# Reshaping a nanobody against MprA

The target is the response regulator MprA, or possibly one domain of it, from the PVC group of bacteria. Its site combines a helical surface rich in methionine and phenylalanine with neighbouring loops that mix hydrophobic and acidic residues.

Target sequence: MPRILIIDDDETIRNVFQRFLTGKGFDVSVAPDGRKGLRVLDDEQVDLVVTDIMMPETDGLEVVMAIRGKGTDIPVIAMSGGMHAMPMDFLPMAKKFGACKVLYKPIELEDLLAAVQEAL

Starting nanobody: QVQLQESGGGLVQAGGSLRLSCAASGRPVSSAIMGWYRQAPGKERELVATIFRSGSTGYADSVRGRFTIARDNAKNTVYLQMNSLNPEDTAVYYCNAIYKDFALKRASSYWGQGTQVTVSS

In silico complex, binder last:
Amino acid sequence: MPRILIIDDDETIRNVFQRFLTGKGFDVSVAPDGRKGLRVLDDEQVDLVVTDIMMPETDGLEVVMAIRGKGTDIPVIAMSGGMHAMPMDFLPMAKKFGACKVLYKPIELEDLLAAVQEAL
Amino acid sequence: QVQLQESGGGLVQAGGSLRLSCAASGRPVSSAIMGWYRQAPGKERELVATIFRSGSTGYADSVRGRFTIARDNAKNTVYLQMNSLNPEDTAVYYCNAIYKDFALKRASSYWGQGTQVTVSS
């Protein structure tokens, strides 16, 4: 059963995404920031990371680059706020840091599922 | 308004070294994700090195062990020390700064004009 790690500082997003993906048959771990997210990656067998890149403590881009630097093949989906939260060229930069897909908030749950299924 | 100014590029023989500087104005480099990118003729701009607000660094595989990114907060400047240069390092090098406003859930990205590095055999 694939294990998905959700990293987002918004508790509502963590809870909604966890409940939704668990209902679709995935194991789901959550973390409220990138530092704790990286700790979960060290402690658990994670198959996919979904991370917000607008977190105040540990940067979501730092998480993406840390995964790439470890030489692991774990795919990473980056999440970003809407147009006002994200300058025009910031999302192409998440791809240059190694994210395999970028989703714009607000994220429809079916779009989240599709991105997860495509990345696995 | 943030402005970034690169300097230190030039022509160097293979095996040599250069140090690039990126002086920032308007906002502290300590509050940004700072990065160096490069673009060779006919190629896409690629990430070379990054230093995060935390001080953690990351490097492209092609430069790991040869290049070092460093930050001097007092001078509001980021450096790229490039050692053991080879002709494949020839490119225009760009400084980038990403600032995040967590209250507004926004980020802003700023680029310098670039500095040419040419490594001859």

All structures and binding changes here are computed predictions, not laboratory observations. Numbering is sequential along each chain, without an antibody scheme. Each mutant is built on and compared with the best design so far, called the template.

1. Phe52Met + Arg53Phe + Ser54Tyr lowers predicted affinity. In the binder's CDR2 loop, Phe52 rests against target Leu61, Glu62, Met65 and Phe97, Arg53 forms a salt bridge with target Asp59, and Ser54 hydrogen-bonds to target Glu62. The mutant cannot be placed reliably, perhaps because bulky rings suit those acidic partners poorly.

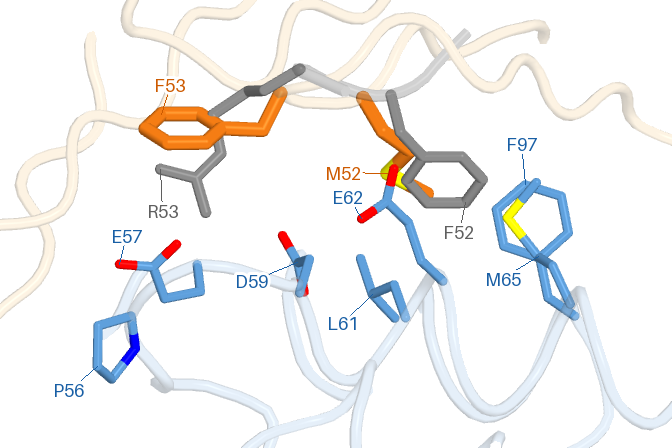
Phe52Met and Arg53Phe near target Asp59, Glu62 and Phe97, with old side chains gray, new ones orange and target residues blue. Only one of the repeated predictions is pictured each time, with dashes for its possible hydrogen bonds; the text goes by what most predictions agree on, which may be fewer bonds.

2. Asn96Tyr underperforms in silico. Binder Asn96, at the base of CDR3, lies against target Met93. With tyrosine there, no dependable binding arrangement emerges, suggesting that the ring may be too large for the space.

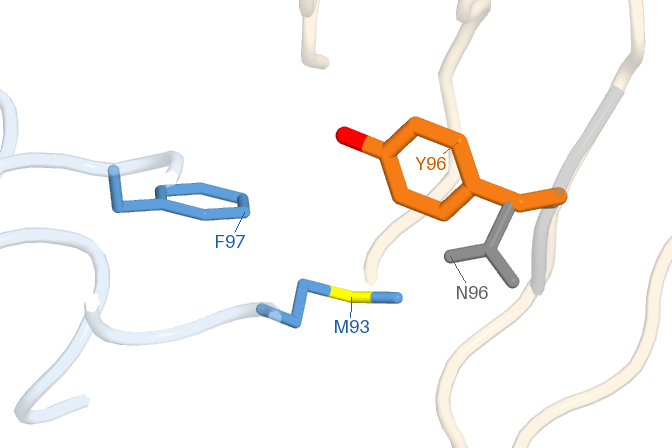
Asn96Tyr, laid onto the template's pose, beside target Met93 and Phe97.

3. With Phe52Tyr + Phe102Val + Arg106Ser, the modelled interaction gets weaker. Besides altering the ring against the helices, this shortens binder Phe102, which covers target Met54, Met55 and Pro56, and Arg106, which hydrogen-bonds to the backbone of target His84. The new geometry is uncertain, and no single replacement can be blamed.

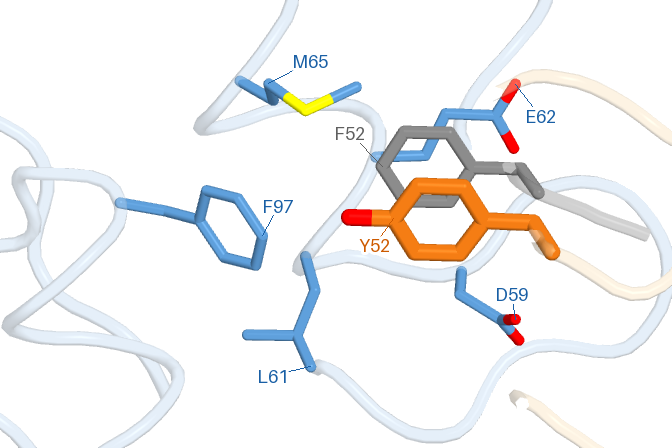
Phe52Tyr among target Leu61, Glu62, Met65 and Phe97.

4. Ile33His + Gly58Ser + Ser108Thr is predicted to be damaging. Binder Ile33 leans on target Asp59, while Gly58 and Ser108 only graze target Met65 and Pro87, respectively. Position 33 is therefore a plausible suspect, but the model offers no trustworthy complex to check.

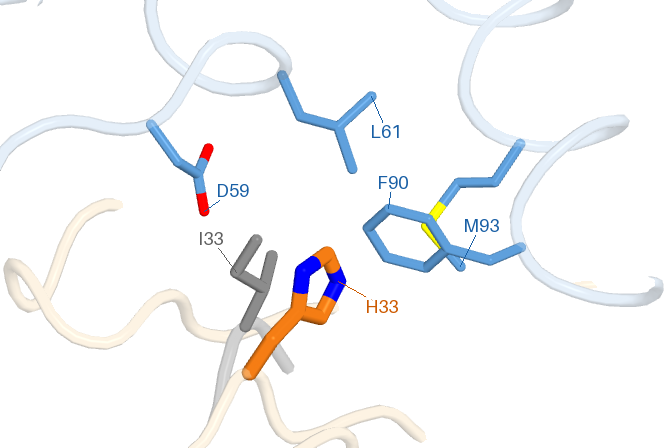
Ile33His with target Asp59, Leu61, Phe90 and Met93.

5. Tyr59Asn leaves predicted affinity about the same, and the template stays. Both side chains merely brush target Met65, so the binder's ring probably contributes little here.

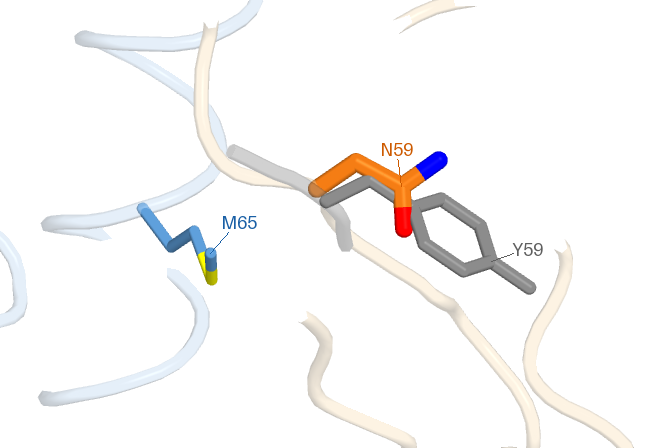
Tyr59Asn next to target Met65.

6. Arg53Lys + Asn96Arg + Phe102Tyr is less likely to bind, by the model. The original residues meet target Asp59, Met93 and the Met54 loop, respectively, and the mutant's placement is unresolved. Putting a long, charged arginine beside target Met93 is the most drastic change chemically, though its effect is not isolated.

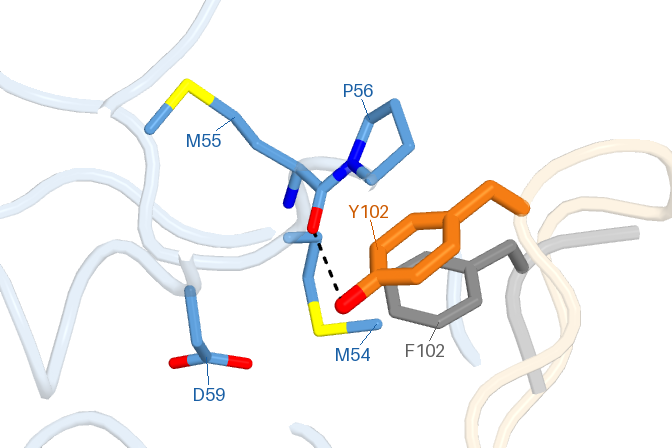
Phe102Tyr by target Met54, Met55, Pro56 and Asp59.

7. Asn96His is predicted to be tolerated, with no clear gain, and is not adopted. The histidine trades contact with target Met93 for a faint touch on Asp89, and binder Arg53 loses its salt bridge to target Asp59. This ring seems easier to accommodate than tyrosine's.

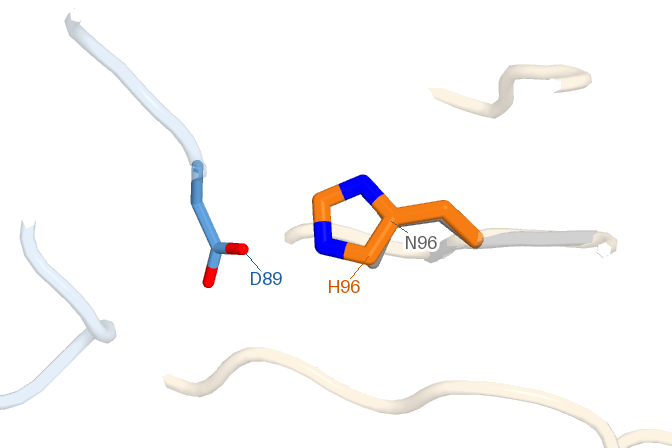
Asn96His near target Asp89, with the old binder laid onto the new pose.

8. Phe52His + Lys100Met + Asp101Asn outperforms the starting design in silico and becomes the template. Binder His52 keeps the old ring's contacts and adds a hydrogen bond to target Asp59. Met100 gives up lysine's salt bridge to that aspartate and nestles against target Met54 and Phe90, while position 101 remains peripheral. The nanobody shifts, moving its Ile33 from target Asp59 to Met93 and its Leu47 from target Met65 to Pro92. A polar ring by the acid and a greasy chain by the hydrophobic patch both make sense, but the three replacements share the credit.

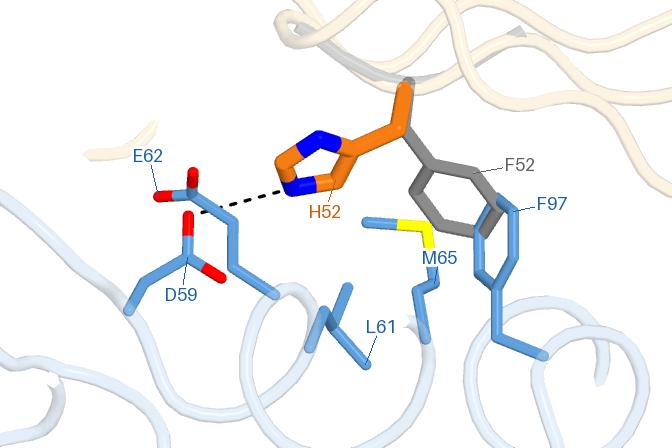
Phe52His with target Asp59, Leu61, Glu62, Met65 and Phe97, the old binder laid onto the new pose.

9. Predicted affinity is far lower for Asn101Arg + Ala107Arg + Ser108Thr. Binder Ala107 sits close to the target, pairing backbone to backbone with Ala85 and touching Met86; the other two positions hardly engage. Arginine might crowd that close approach, although no reliable structure supports this reading.

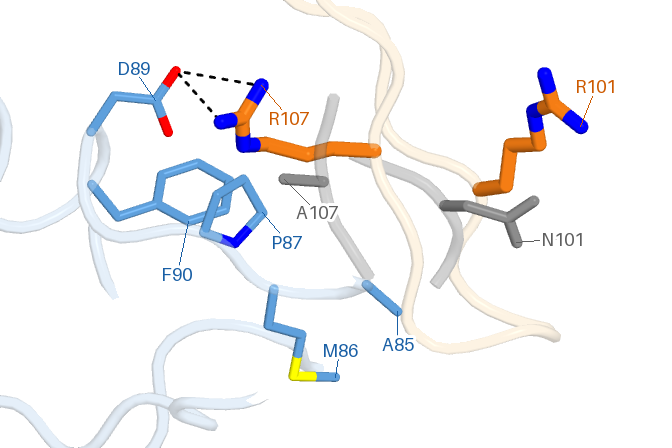
Ala107Arg and Asn101Arg with target Ala85, Met86, Pro87, Asp89 and Phe90.

10. Thr50Ser weakens the modelled interaction. The serine retains contact with target Phe97 and even adds Met93, but elsewhere binder Lys105 loses a salt bridge to target Asp52. The local contacts do not explain the decline; threonine's methyl group may help set how the nanobody sits.

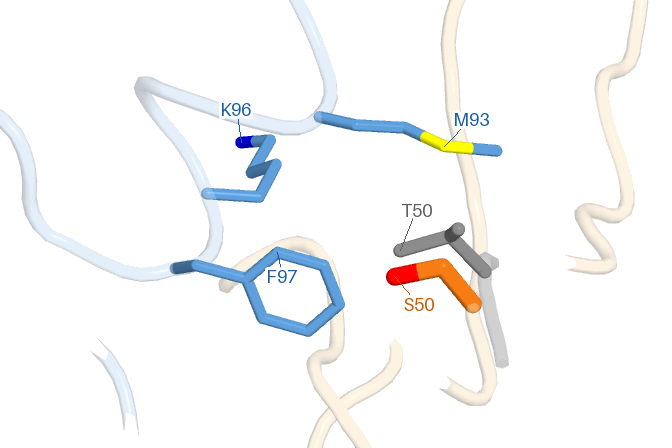
Thr50Ser alongside target Met93, Lys96 and Phe97.

11. Ile33Thr + Lys105Pro + Ser109Thr is predicted to be severely damaging. In the template, binder Lys105 forms salt bridges with target Asp9 and Asp52 and hydrogen-bonds to the Met54 backbone. Proline's side chain can do neither. Contacts from binder Ile33 to target Met93 and from Ser109 to target Asp89 are also at stake, and the mutant finds no convincing fit.

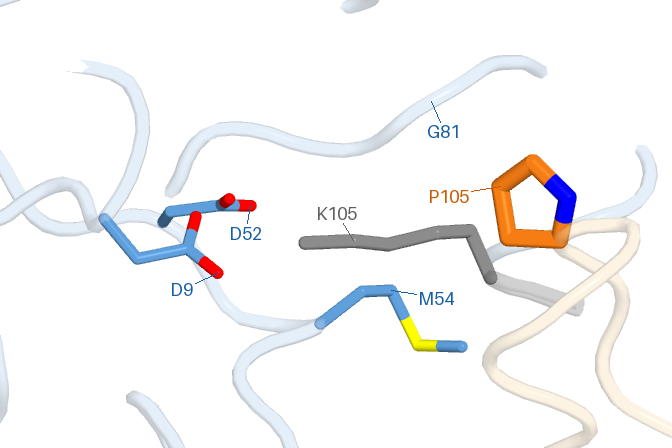
Lys105Pro near target Asp9, Asp52 and Met54.

12. Ile33Asn + Ser54Thr + Phe102Ala underperforms in silico. Binder Ser54 makes only glancing contact, but Ile33 covers target Met93, and Phe102 spans target Met54, Met55, Pro56 and Asp59. Lost hydrophobic surface is a reasonable explanation, though the mutant's own contacts cannot be established.

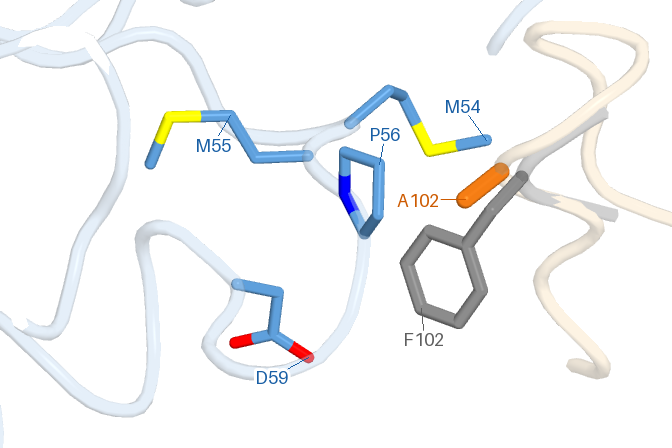
Phe102Ala beside target Met54, Met55, Pro56 and Asp59.

13. Ser56Gly raises predicted affinity and is carried forward. The binder's serine presses on target Met65, whereas glycine only skims Met65 and Phe97. Nearby, binder Ser54 now settles against target Glu62, so removing a side chain may let CDR2 seat more comfortably.

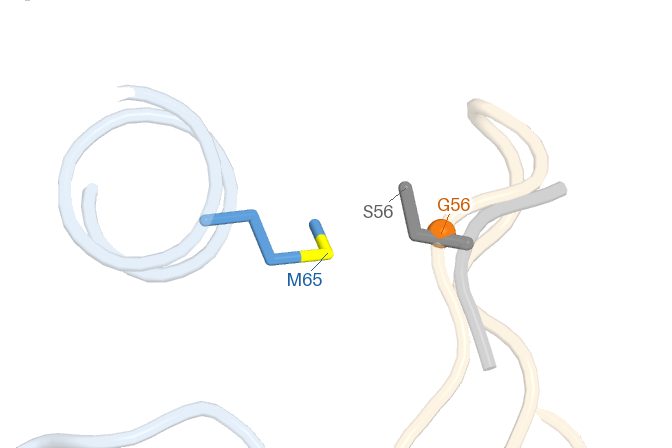
Ser56Gly next to target Met65.

14. With Arg53Lys + Asn96His + Ala103Pro, the modelled interaction gets much stronger, making this the new template. Binder Lys53 keeps the salt bridge to target Asp59 but drops arginine's link to Glu62, and His96 rests against target Asp89. Binder Met100 gains contact with target Asp59 as Phe102 loses it, and Ala107 reaches target Met54. Pro103 has no lasting target contact but might stiffen CDR3. Since Asn96His alone is neutral on the starting design, the gain may depend on its companions or the changed background.

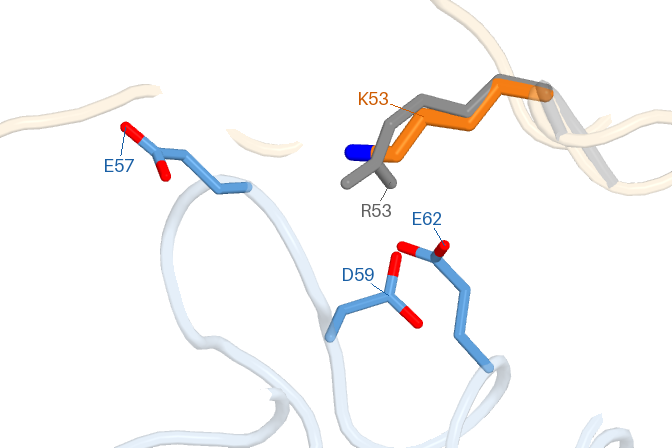
Arg53Lys with target Glu57, Asp59 and Glu62.

15. Gly58Asn makes the nanobody less likely to bind, by the model. The asparagine hydrogen-bonds to the backbone of target Lys96 and lies against Lys96 and Phe97. However, binder Leu47 loses target Pro92 and Met93, and binder Ala107 loses target Met54. The new contacts apparently fail to repay the hydrophobic packing lost elsewhere.

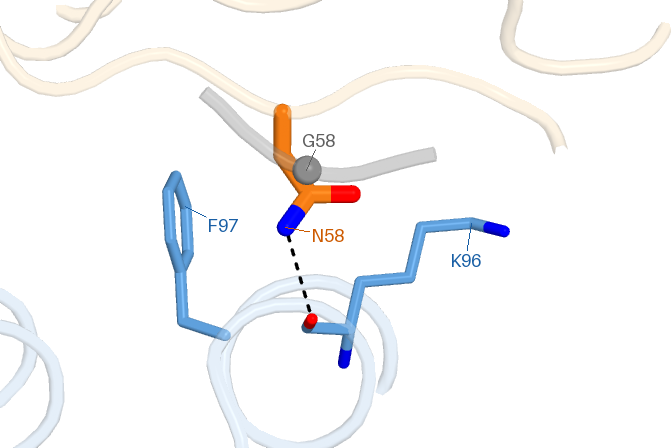
Gly58Asn by target Lys96 and Phe97.

16. Phe102Trp performs about as well as the template in silico and is not kept. Either ring covers target Met54, Met55 and Pro56, so this patch seems to accept a larger aromatic without rewarding it.

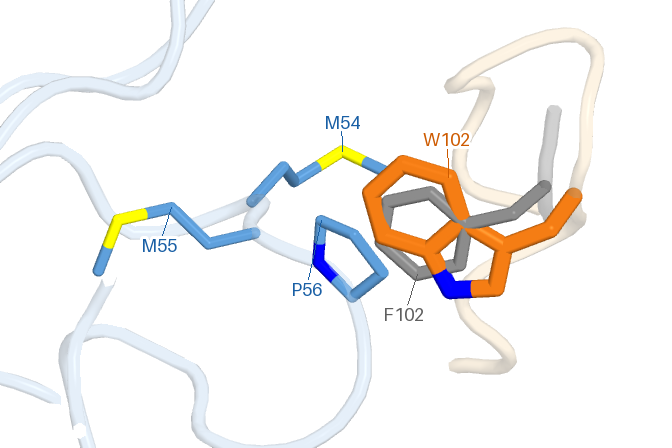
Phe102Trp with target Met54, Met55 and Pro56.

17. For His52Phe + Lys105Gly + Ala107Trp, predicted affinity is much lower. Phenylalanine cannot make histidine's hydrogen bond to target Asp59, and glycine cannot form lysine's salt bridges to target Asp9 and Asp52. Tryptophan adds bulk where alanine fits against target Met54 and Phe90. Any of these could matter, and the model settles on no credible complex.

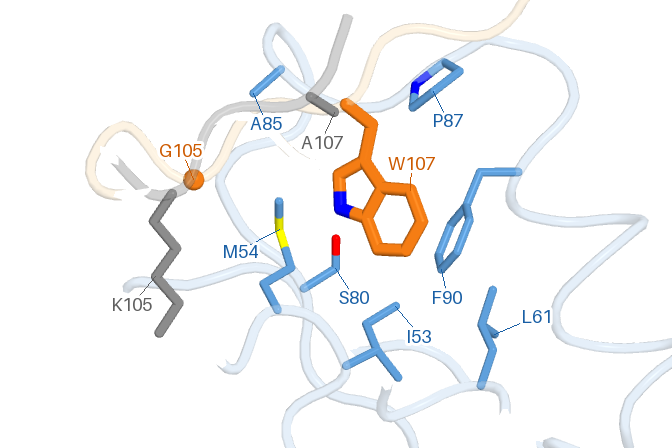
Ala107Trp and Lys105Gly near target Met54, Ala85, Pro87 and Phe90.

The best design overall is mutant 14, with far higher predicted affinity than the start. It carries Phe52His + Arg53Lys + Ser56Gly + Asn96His + Lys100Met + Asp101Asn + Ala103Pro.

Final sequence: QVQLQESGGGLVQAGGSLRLSCAASGRPVSSAIMGWYRQAPGKERELVATIHKSGGTGYADSVRGRFTIARDNAKNTVYLQMNSLNPEDTAVYYCHAIYMNFPLKRASSYWGQGTQVTVSS

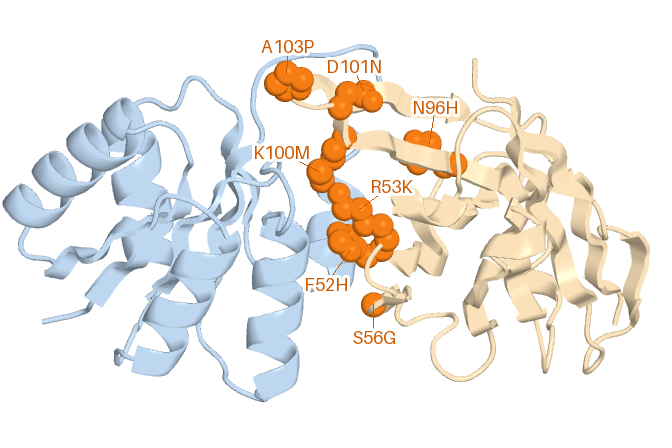
The final complex, with the target pale blue, the binder pale orange and side chains that differ from the start as orange spheres.

The predictions favor a binder that covers MprA's hydrophobic patches and supplies polar partners for the surrounding acids. On the helices, binder Ile33, Leu47 and Ile98 gather around target Met93, while Thr50 and His52 meet target Phe97. Around target Met54, the favored binder has a hydrophobic chain at 100, an aromatic ring at 102 and a small alanine at 107. Target Asp59 pairs with a hydrogen-bonding ring at binder 52 and a positive charge at 53, and target Asp89 meets binder His96 and Ser109. Binder Lys105 serves target Asp9 and Asp52, despite lying near the target's own Lys105.

The predictions also favor glycine at binder 56 and 58, and argue against serine at 50 and tyrosine at 96. Removing the charge at 105, enlarging 107, shrinking 102 and making 33 polar all look risky, although that evidence comes only from combined replacements.